# Shaping a minibinder against flavodoxin

Our target was flavodoxin, with this sequence: MAKVILIYGSTTGNTEALAEAVASGLNEGGAEVTVKNVVDASVNELADYDSVVLGCSTWGEGELQDDFIDFYEEMPSISLTGKNAAVFGPGDSELYPDTFCRAVEILENRLKECGAEIIIESLKVDGDVEPAMGDAEAWGLKIAESL

The minibinder started out as: SREKRFLRYAKEAYYIMNFILEKSEDPEKAKEVVEEALKMIEKARKSKEWKEDFKNIFLLLDSFGVVKLPF

The predicted pose of the binder on its target:
């Protein structure tokens, strides 16, 4: 059974809602999923999992959600060689037209730098997350089927 | 670095407030919402629960309906 850690950074709950849908899809696919808010996670625990899924909203003009910053800065201290990874996150192309979901790209690049293999195109949700909950669940299922 | 993190939240709220003022088709209502948000930010600066205060500030700004915040 593949062990997956899903870590998310959320301020008003939208990224958390997407994370719950992704986790549901992962569970449907038979993965053993641990879900944590990034404030409760440590980069060192990533070593205990076969796969790492990160979820982060985009702040400002292309910045990471605030709680994710320290985790991101610590990630170079570890190796994810031999592990699978995927990234998701909400954004808003009207509010941030030039930097839509840039946080997703930033985290994806960091995971590659740590040695992880990105196994699926990232899930980028524009605007309201409610209509995308089914897509998020399907995305999680697809990840689990690839493990 | 409470002060650094507070400033990041405040900066984000100011950006959203400016977006609302620029994009709203109802400038008087937009002004009222922004003035309320500014008062809430000022109170949050003195609050031990300032992160929860900012969650409520973002929810207020989102409820105005000009943009759906992705947070």
């Amino acid at each position: 059974m593949a062990k997956v850690i899903l870590i998310y950074g959320s301020t008003t709950g939208n990224t958390e809602a997407l994370a719950e849908a992704v986790a549901s899809g992962l569970n449907e696919g038979g993965a053993e999923v641990t879900v944590k808010n990034v404030v409760d996670a440590s980069v060192n625990e990533l070593a205990d999992y076969d796969s790492v899924v990160l979820g982060c909203s985009t702040w400002g003009e292309g910045e990471l959600q605030d709680d994710f910053i320290d985790f991101y800065e610590e990630m170079p201290s570890i190796s994810l060689t031999g592990k699978n990874a995927a990234v998701f996150g909400p954004g808003d192309s009207e509010l941030y037209p030039d930097t839509f979901c840039r946080a997703v790209e930033i985290l994806e690049n960091r995971l590659k730098e740590c040695g992880a293999e990105i196994i699926i195109e990232s899930l980028k949700v524009d605007g309201d997350v409610e209509p995308a909950m089914g897509d998020a669940e399907a995305w999680g299922l697809k990840i689990a089927e690839s493990l | 670095s409470r002060e650094k993190r507070f400033l990041r939240y405040a900066k984000e709220a100011y950006y959203i407030m400016n977006f609302i003022l620029e994009k709203s088709e109802d400038p008087e209502k937009a002004k009222e919402v922004v003035e309320e948000a500014l008062k809430m930010i000022e109170k949050a600066r003195k609050s031990k629960e300032w992160k929860e205060d900012f969650k409520n500030i973002f929810l207020l700004l989102d409820s105005f309906g000009v943009v759906k915040l992705p947070f």

Every structure and outcome here came from a computer prediction, and none was measured in a lab.

## The binder's first helix and C-terminal loop

The first trial was Y9M, in helix 1, where the binder's Tyr9 rested against target Trp59 and Asp66. Adding this mutation was predicted to make binding about the same. Methionine reached the same partners, so the ring seemed dispensable, although binder Phe58 lost touch with target Thr11. The starting design stayed.

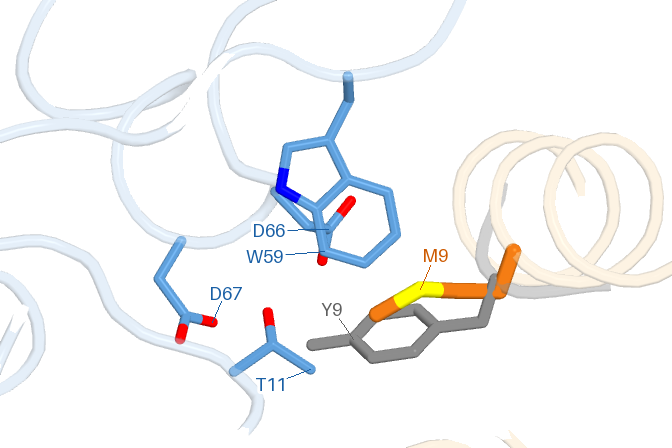
Y9M, with the old side chain in gray, the new one in orange, and target Thr11, Trp59, Asp66 and Asp67 in blue. Each close-up shows one of several predicted models, with close polar atoms joined by dashes; only those that persist from model to model count as bonds in the text.

Next came P70S, in the binder's C-terminal loop, where proline lay against target Pro90, Gly91 and Asp92. Predicted affinity afterward was essentially unchanged, and proline stayed. Serine gave up only Asp92, which suggested that this contact mattered little.

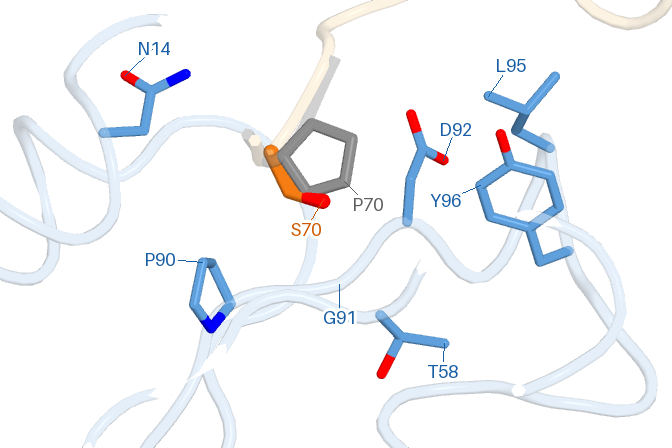
P70S, with target residues including Pro90, Gly91 and Asp92.

Now consider K68R, at a loop lysine that touched target Asp128. It left modelled binding about where it was, and was not kept. Arginine touched the same aspartate, so one long, positive side chain apparently served as well as another.

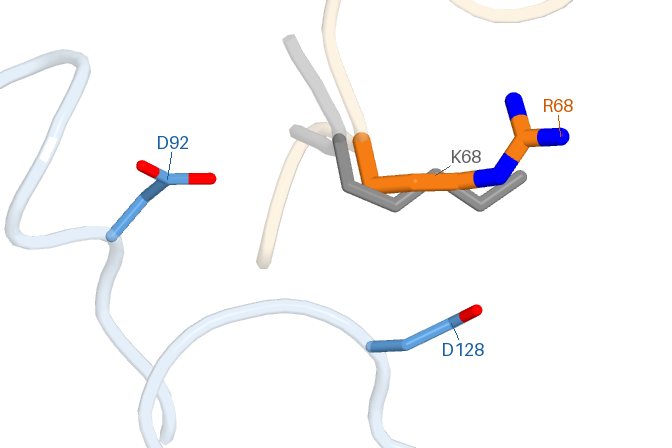
K68R beside target Asp92 and Asp128.

Next door, L69Y replaced a leucine whose backbone hydrogen-bonded to target Asn14. The mutation was expected to make no real difference to binding, and leucine remained. Tyrosine preserved the bond, plausibly because a main-chain contact needs no particular side chain as long as the loop holds its shape.

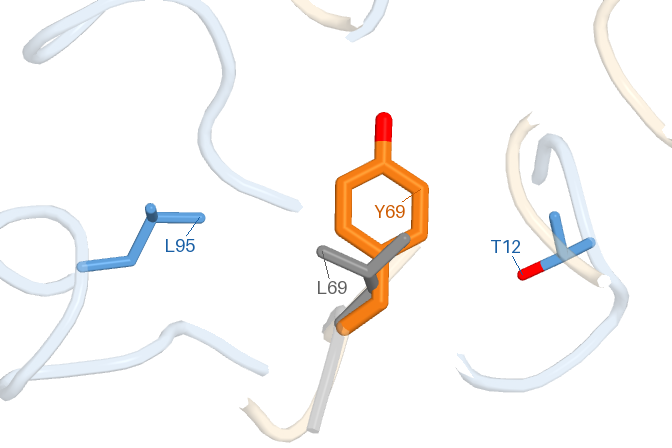
L69Y near target Thr12 and Leu95.

## The target's acidic patch and Pro90 loop

R5A/E12D took us back to helix 1. Binder Arg5 formed salt bridges with target Asp66 and Asp67, while binder Glu12 lay on target Trp59 and hydrogen-bonded to Tyr96 and the Gly60 backbone. Computed affinity came out about the same, and neither mutation was kept. Alanine only grazed Asp66, and the shorter aspartate held Trp59 and Gly60 but lost Tyr96. Binder Arg8 and Tyr9 shed contacts too, so this helix seemed to have some to spare.

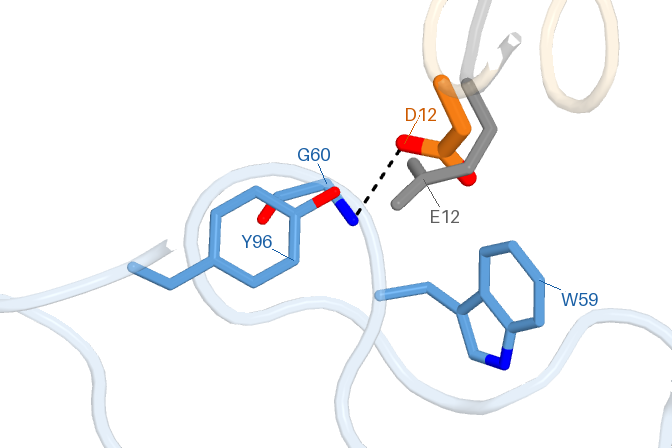
E12D with target Trp59, Gly60 and Tyr96.

Then take L69V/P70V, in the loop, where leucine's backbone bonded to target Asn14 and proline met target Pro90, Gly91 and Asp92. The pair improved predicted binding and gave us a new best design so far. Binder Val69 merely brushed target Thr12 and Asn14, but its neighbor Val70 nestled against target Asn14, Pro90, Gly91 and Gly127. Binder Lys68 also gained contacts with target Asp92 and Gly127. Removing proline's rigid ring may have let the loop resettle, though neither mutation was tried alone.

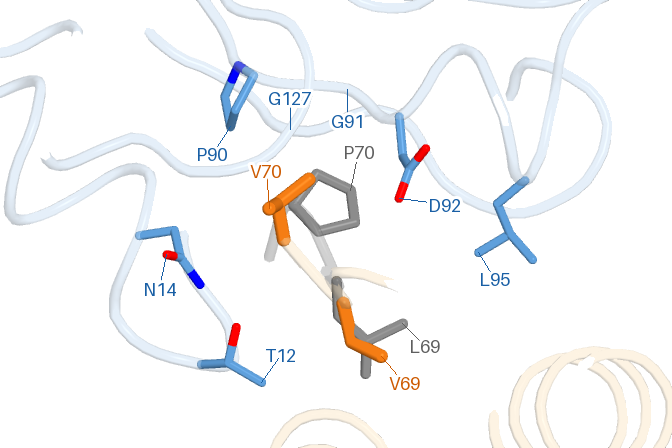
L69V/P70V among target residues including Thr12, Asn14, Pro90, Gly91 and Gly127.

On that design came R8I/K51R. Binder Arg8, in helix 1, made salt bridges to target Glu63 and Asp66, bonded to the Leu64 backbone and touched Ile69. Binder Lys51, in helix 3, paired with target Asp67. Adding these mutations made computed binding weaker, and both were dropped. The new Arg51 reached target Asp66 and Asp67, but the isoleucine found no lasting partner. The likelier cause was the loss of Arg8, since a short hydrocarbon cannot replace its charge or hydrogen bonds.

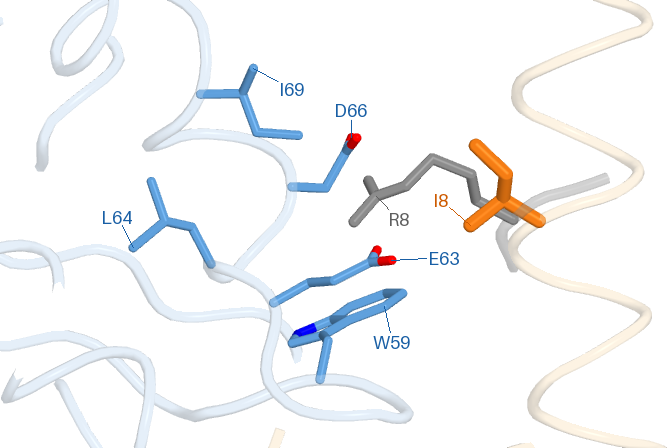
R8I with target Trp59, Glu63, Leu64, Asp66 and Ile69.

## Around the target's Trp59 and Tyr96

F71L changed the binder's last residue, which leaned on target Trp59 and Tyr96 while its backbone bonded to Thr11, Thr12 and Ser57. Predicted affinity improved, and the mutation was carried forward. Leucine kept the backbone bonds and Trp59 but let go of Tyr96. Perhaps a smaller side chain fitted more easily. A close approach between like charges, binder Glu12 and target Glu63, also disappeared.

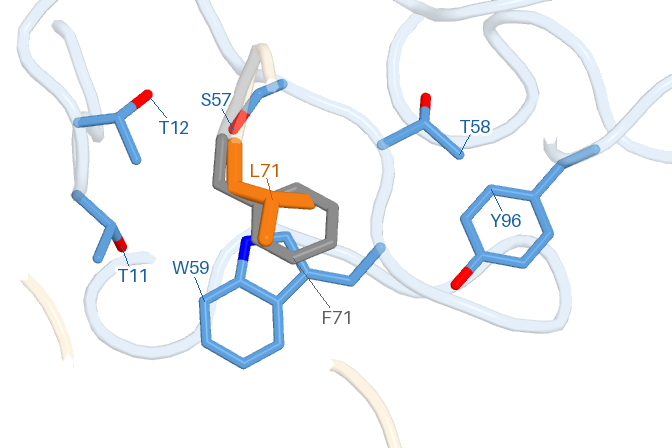
F71L with target residues including Thr11, Ser57, Trp59 and Tyr96.

Consider next E12Y, at the helix 1 glutamate that sat on target Trp59 and bonded to Gly60 and Tyr96. It made modelled binding far worse and was discarded. Tyrosine lay against Trp59 and Gly60 and bonded to target Glu63, but the original hydrogen bonds were gone. The site seemed to prefer a carboxylate, which readily accepts such bonds, as aspartate had done at Gly60.

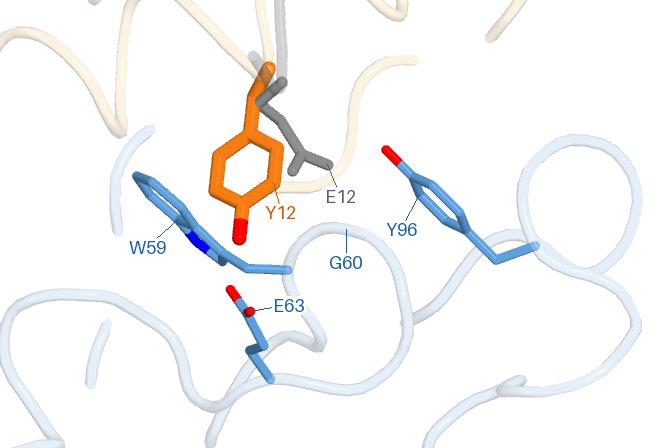
E12Y with target Trp59, Gly60, Glu63 and Tyr96.

A turn along the helix, Y15N replaced a tyrosine that covered target Leu95 and Tyr96 and bonded to the Leu95 backbone. Adding it was predicted to tighten binding, so it joined the best design so far. Asparagine left Leu95 but still touched Tyr96 and now hydrogen-bonded to it. Farther away, the backbone of binder Val69 gained a bond to target Thr12. A compact amide may have suited the polar tip of Tyr96, though the distant bond could also have helped.

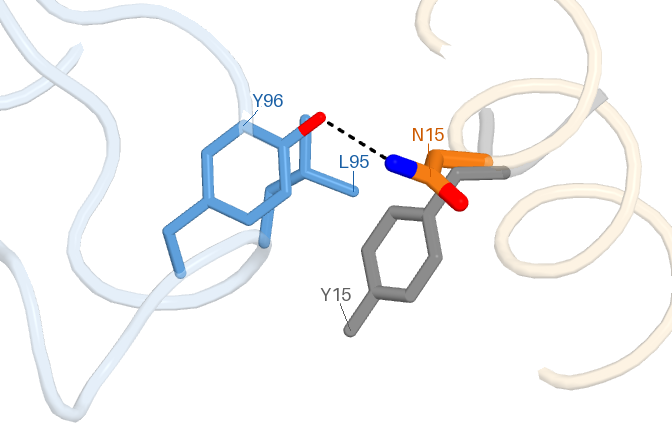
Y15N beside target Leu95 and Tyr96.

R5H/L71Q involved both ends of the binder. The arginine had a salt bridge to target Asp66, and the leucine touched target Trp59, with backbone bonds to Thr11, Thr12, Ser57 and Trp59. Computed affinity rose, and both mutations were kept. Histidine rested on Asp66 and hydrogen-bonded to it, while glutamine retained all of leucine's partners except Thr12. These contacts offered no clear explanation, and the credit went to the pair.

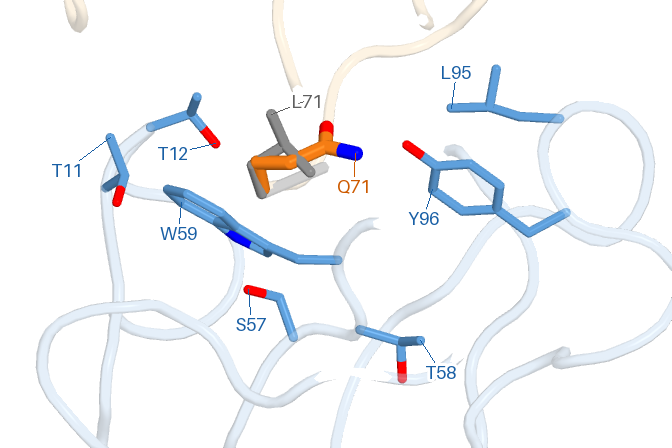
L71Q with target residues including Thr11, Thr12, Ser57 and Trp59.

Now take E12F/K68R, with the glutamate still engaging target Trp59, Gly60 and Tyr96, and the lysine touching target Asp128. The pair sharply worsened predicted binding and was set aside. Arginine gained a salt bridge to target Asp92, but phenylalanine met the glutamate's partners without hydrogen bonds. Binder Asn15 also lost target Tyr96, and binder Val69 lost target Thr12. Since K68R had been neutral earlier, suspicion fell on the ring.

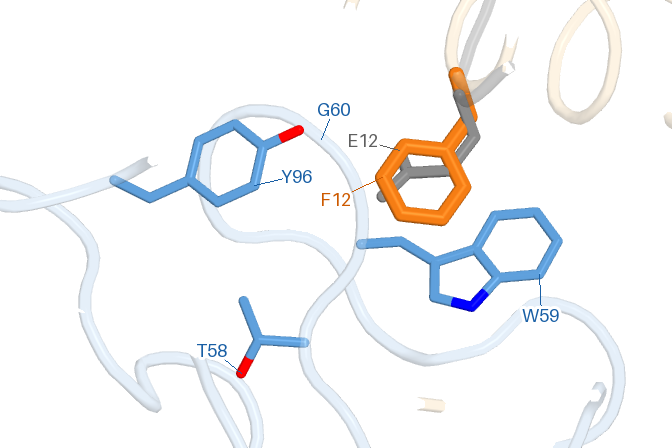
E12F with target Thr58, Trp59, Gly60 and Tyr96.

## The binder's tail and the neighboring helices

In V70F/Q71L, the outgoing valine touched target Asn14, Pro90, Gly91 and Gly127, and the glutamine held target Thr11, Ser57 and Trp59. Adding the pair was expected to make binding far weaker, so it was not kept. Phenylalanine traded Gly91 for target Asp92, while leucine regained the backbone bond to target Thr12. Leucine had served at position 71 before, so excess bulk at 70 was a plausible but unproven cause.

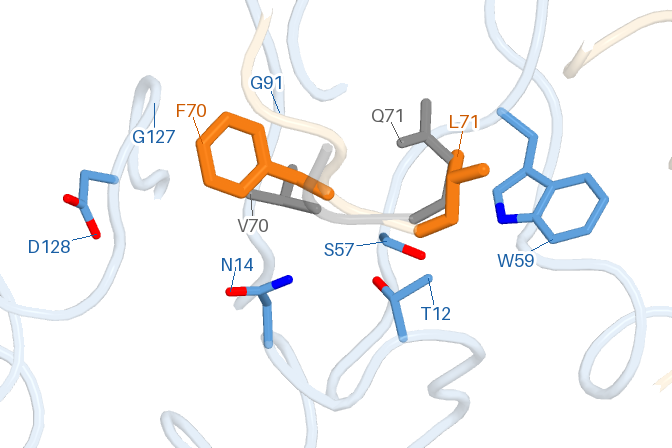
V70F/Q71L with target residues including Asn14, Trp59, Gly91 and Gly127.

K11R altered a helix 1 lysine with no persistent hold on the target. Predicted affinity fell steeply, and lysine stayed. Arginine found no stable partner either. Binder Val69 lost its backbone bond to target Thr12, but nothing at the mutated site explained so large a change.

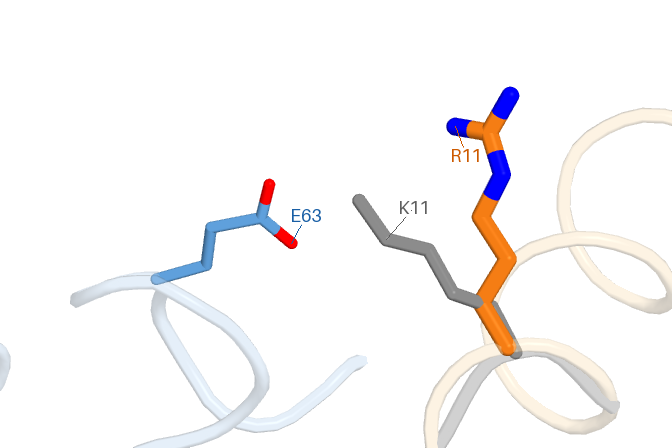
K11R with target Glu63.

Consider Y9H/E12W, in the same helix, where tyrosine touched target Trp59 and Asp66 and glutamate bonded to target Gly60 and Tyr96. Modelled binding became much worse, and both mutations were dropped. Histidine kept only Asp66. Tryptophan spread over Trp59, Gly60 and Asp66 and bonded to target Glu63, while binder Arg8 and Val69 lost hydrogen bonds. This fitted the idea that rings suited position 12 poorly, though histidine may have contributed.

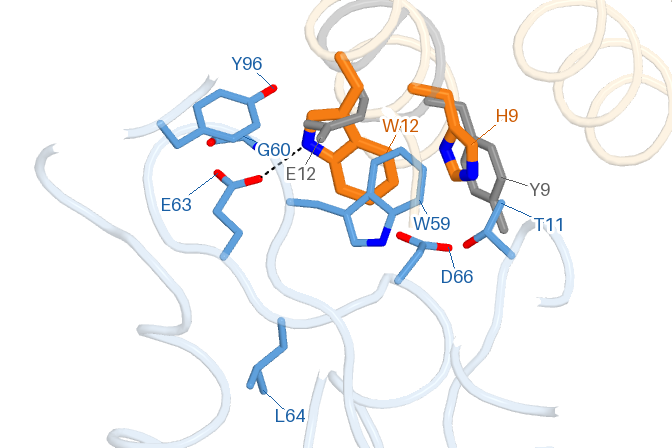
Y9H/E12W with target residues including Trp59, Gly60, Glu63, Asp66 and Tyr96.

Back in the loop, V69I lengthened a valine whose backbone bonded to target Thr12 and Asn14. Adding that one carbon made computed binding far weaker, so valine remained. Isoleucine kept Asn14 but lost Thr12. Tyrosine had been tolerated here in the starting design, so size may have mattered only once the loop had settled against Thr12.

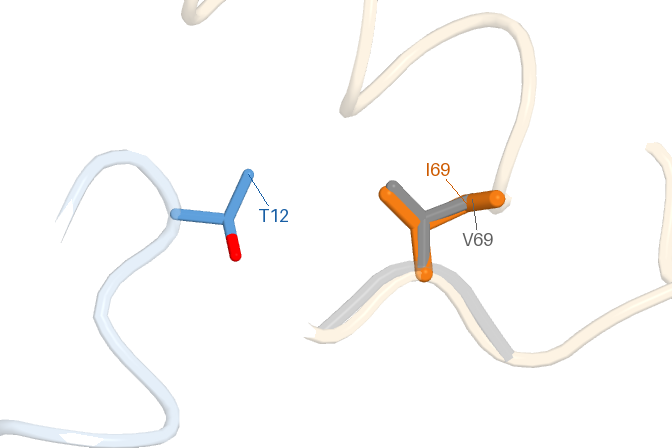
V69I beside target Thr12.

D62E/Q71L changed a helix 3 aspartate with no regular target partner, along with the terminal glutamine on target Thr11, Ser57 and Trp59. Predicted affinity hardly moved, and the best design so far stood. Glutamate likewise stayed unengaged, and leucine added a backbone bond to target Thr12. Position 71 seemed to accept either side chain, probably because its backbone did much of the work.

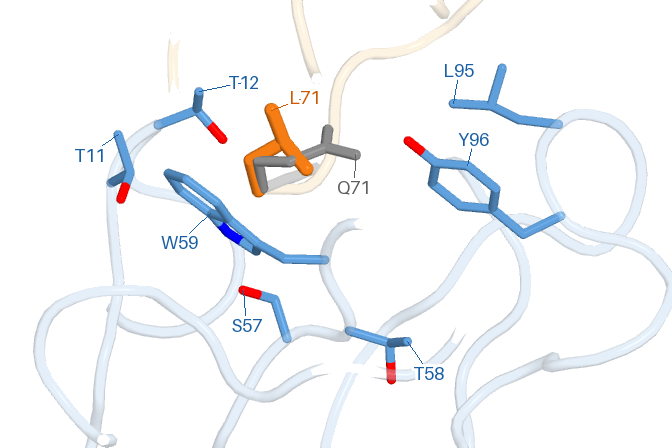
Q71L with target residues including Thr11, Thr12, Ser57 and Trp59.

Then consider F58D/V69L. The phenylalanine, in helix 3, covered target Thr11 and Thr12, and the valine's backbone bonded to target Thr12 and Asn14. The pair greatly worsened predicted binding and was rejected. The modelled complex was too uncertain for us to read new contacts. A charge replacing a hydrophobic ring, a larger residue in the settled loop, or both could have been responsible.

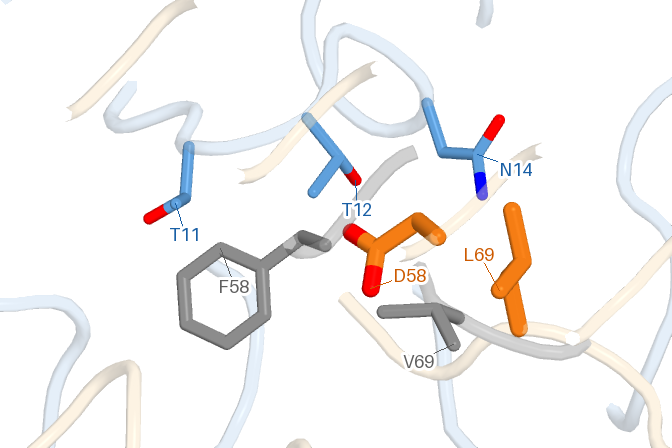
F58D/V69L with target Thr11, Thr12 and Asn14.

## The whole interface

The best design overall emerged from the R5H/L71Q trial and carried R5H/Y15N/L69V/P70V/F71Q relative to the start. It was predicted to bind far better than the starting design, with a confidently modelled interface.

Its sequence was: SREKHFLRYAKEAYNIMNFILEKSEDPEKAKEVVEEALKMIEKARKSKEWKEDFKNIFLLLDSFGVVKVVQ

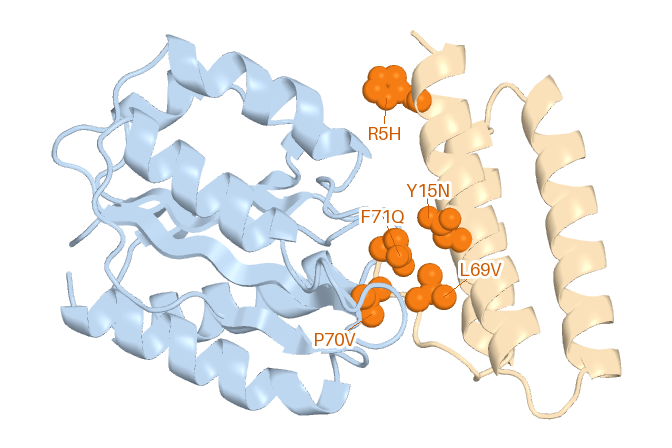
The final complex, with flavodoxin in pale blue, the binder in pale orange, and side chains that differ from the start as orange spheres.

So what did flavodoxin want from a binder? In helix 1, the predictions favored arginine at 8 facing target Glu63 and Asp66, a carboxylate at 12 for the target's Gly60 backbone, and a small amide at 15 for target Tyr96. Binder positions 5 and 9 appeared more forgiving. The binder also retained Phe19 against target Glu94 and Leu95, Lys51 against target Asp67, and Phe58 over target Thr11 and Thr12, though none was tested alone.

In the binder's loop, the predictions favored compact valines at 69 and 70, and leucine or glutamine at 71, with the backbone hydrogen-bonding to target Thr11, Thr12, Asn14, Ser57 and Trp59. They argued against aromatic rings at 12, arginine at 11 and enlarging Val69, and, from paired mutations only, against isoleucine at 8, aspartate at 58 and phenylalanine at 70. Above all, they favored side chains that left room for well-placed hydrogen bonds.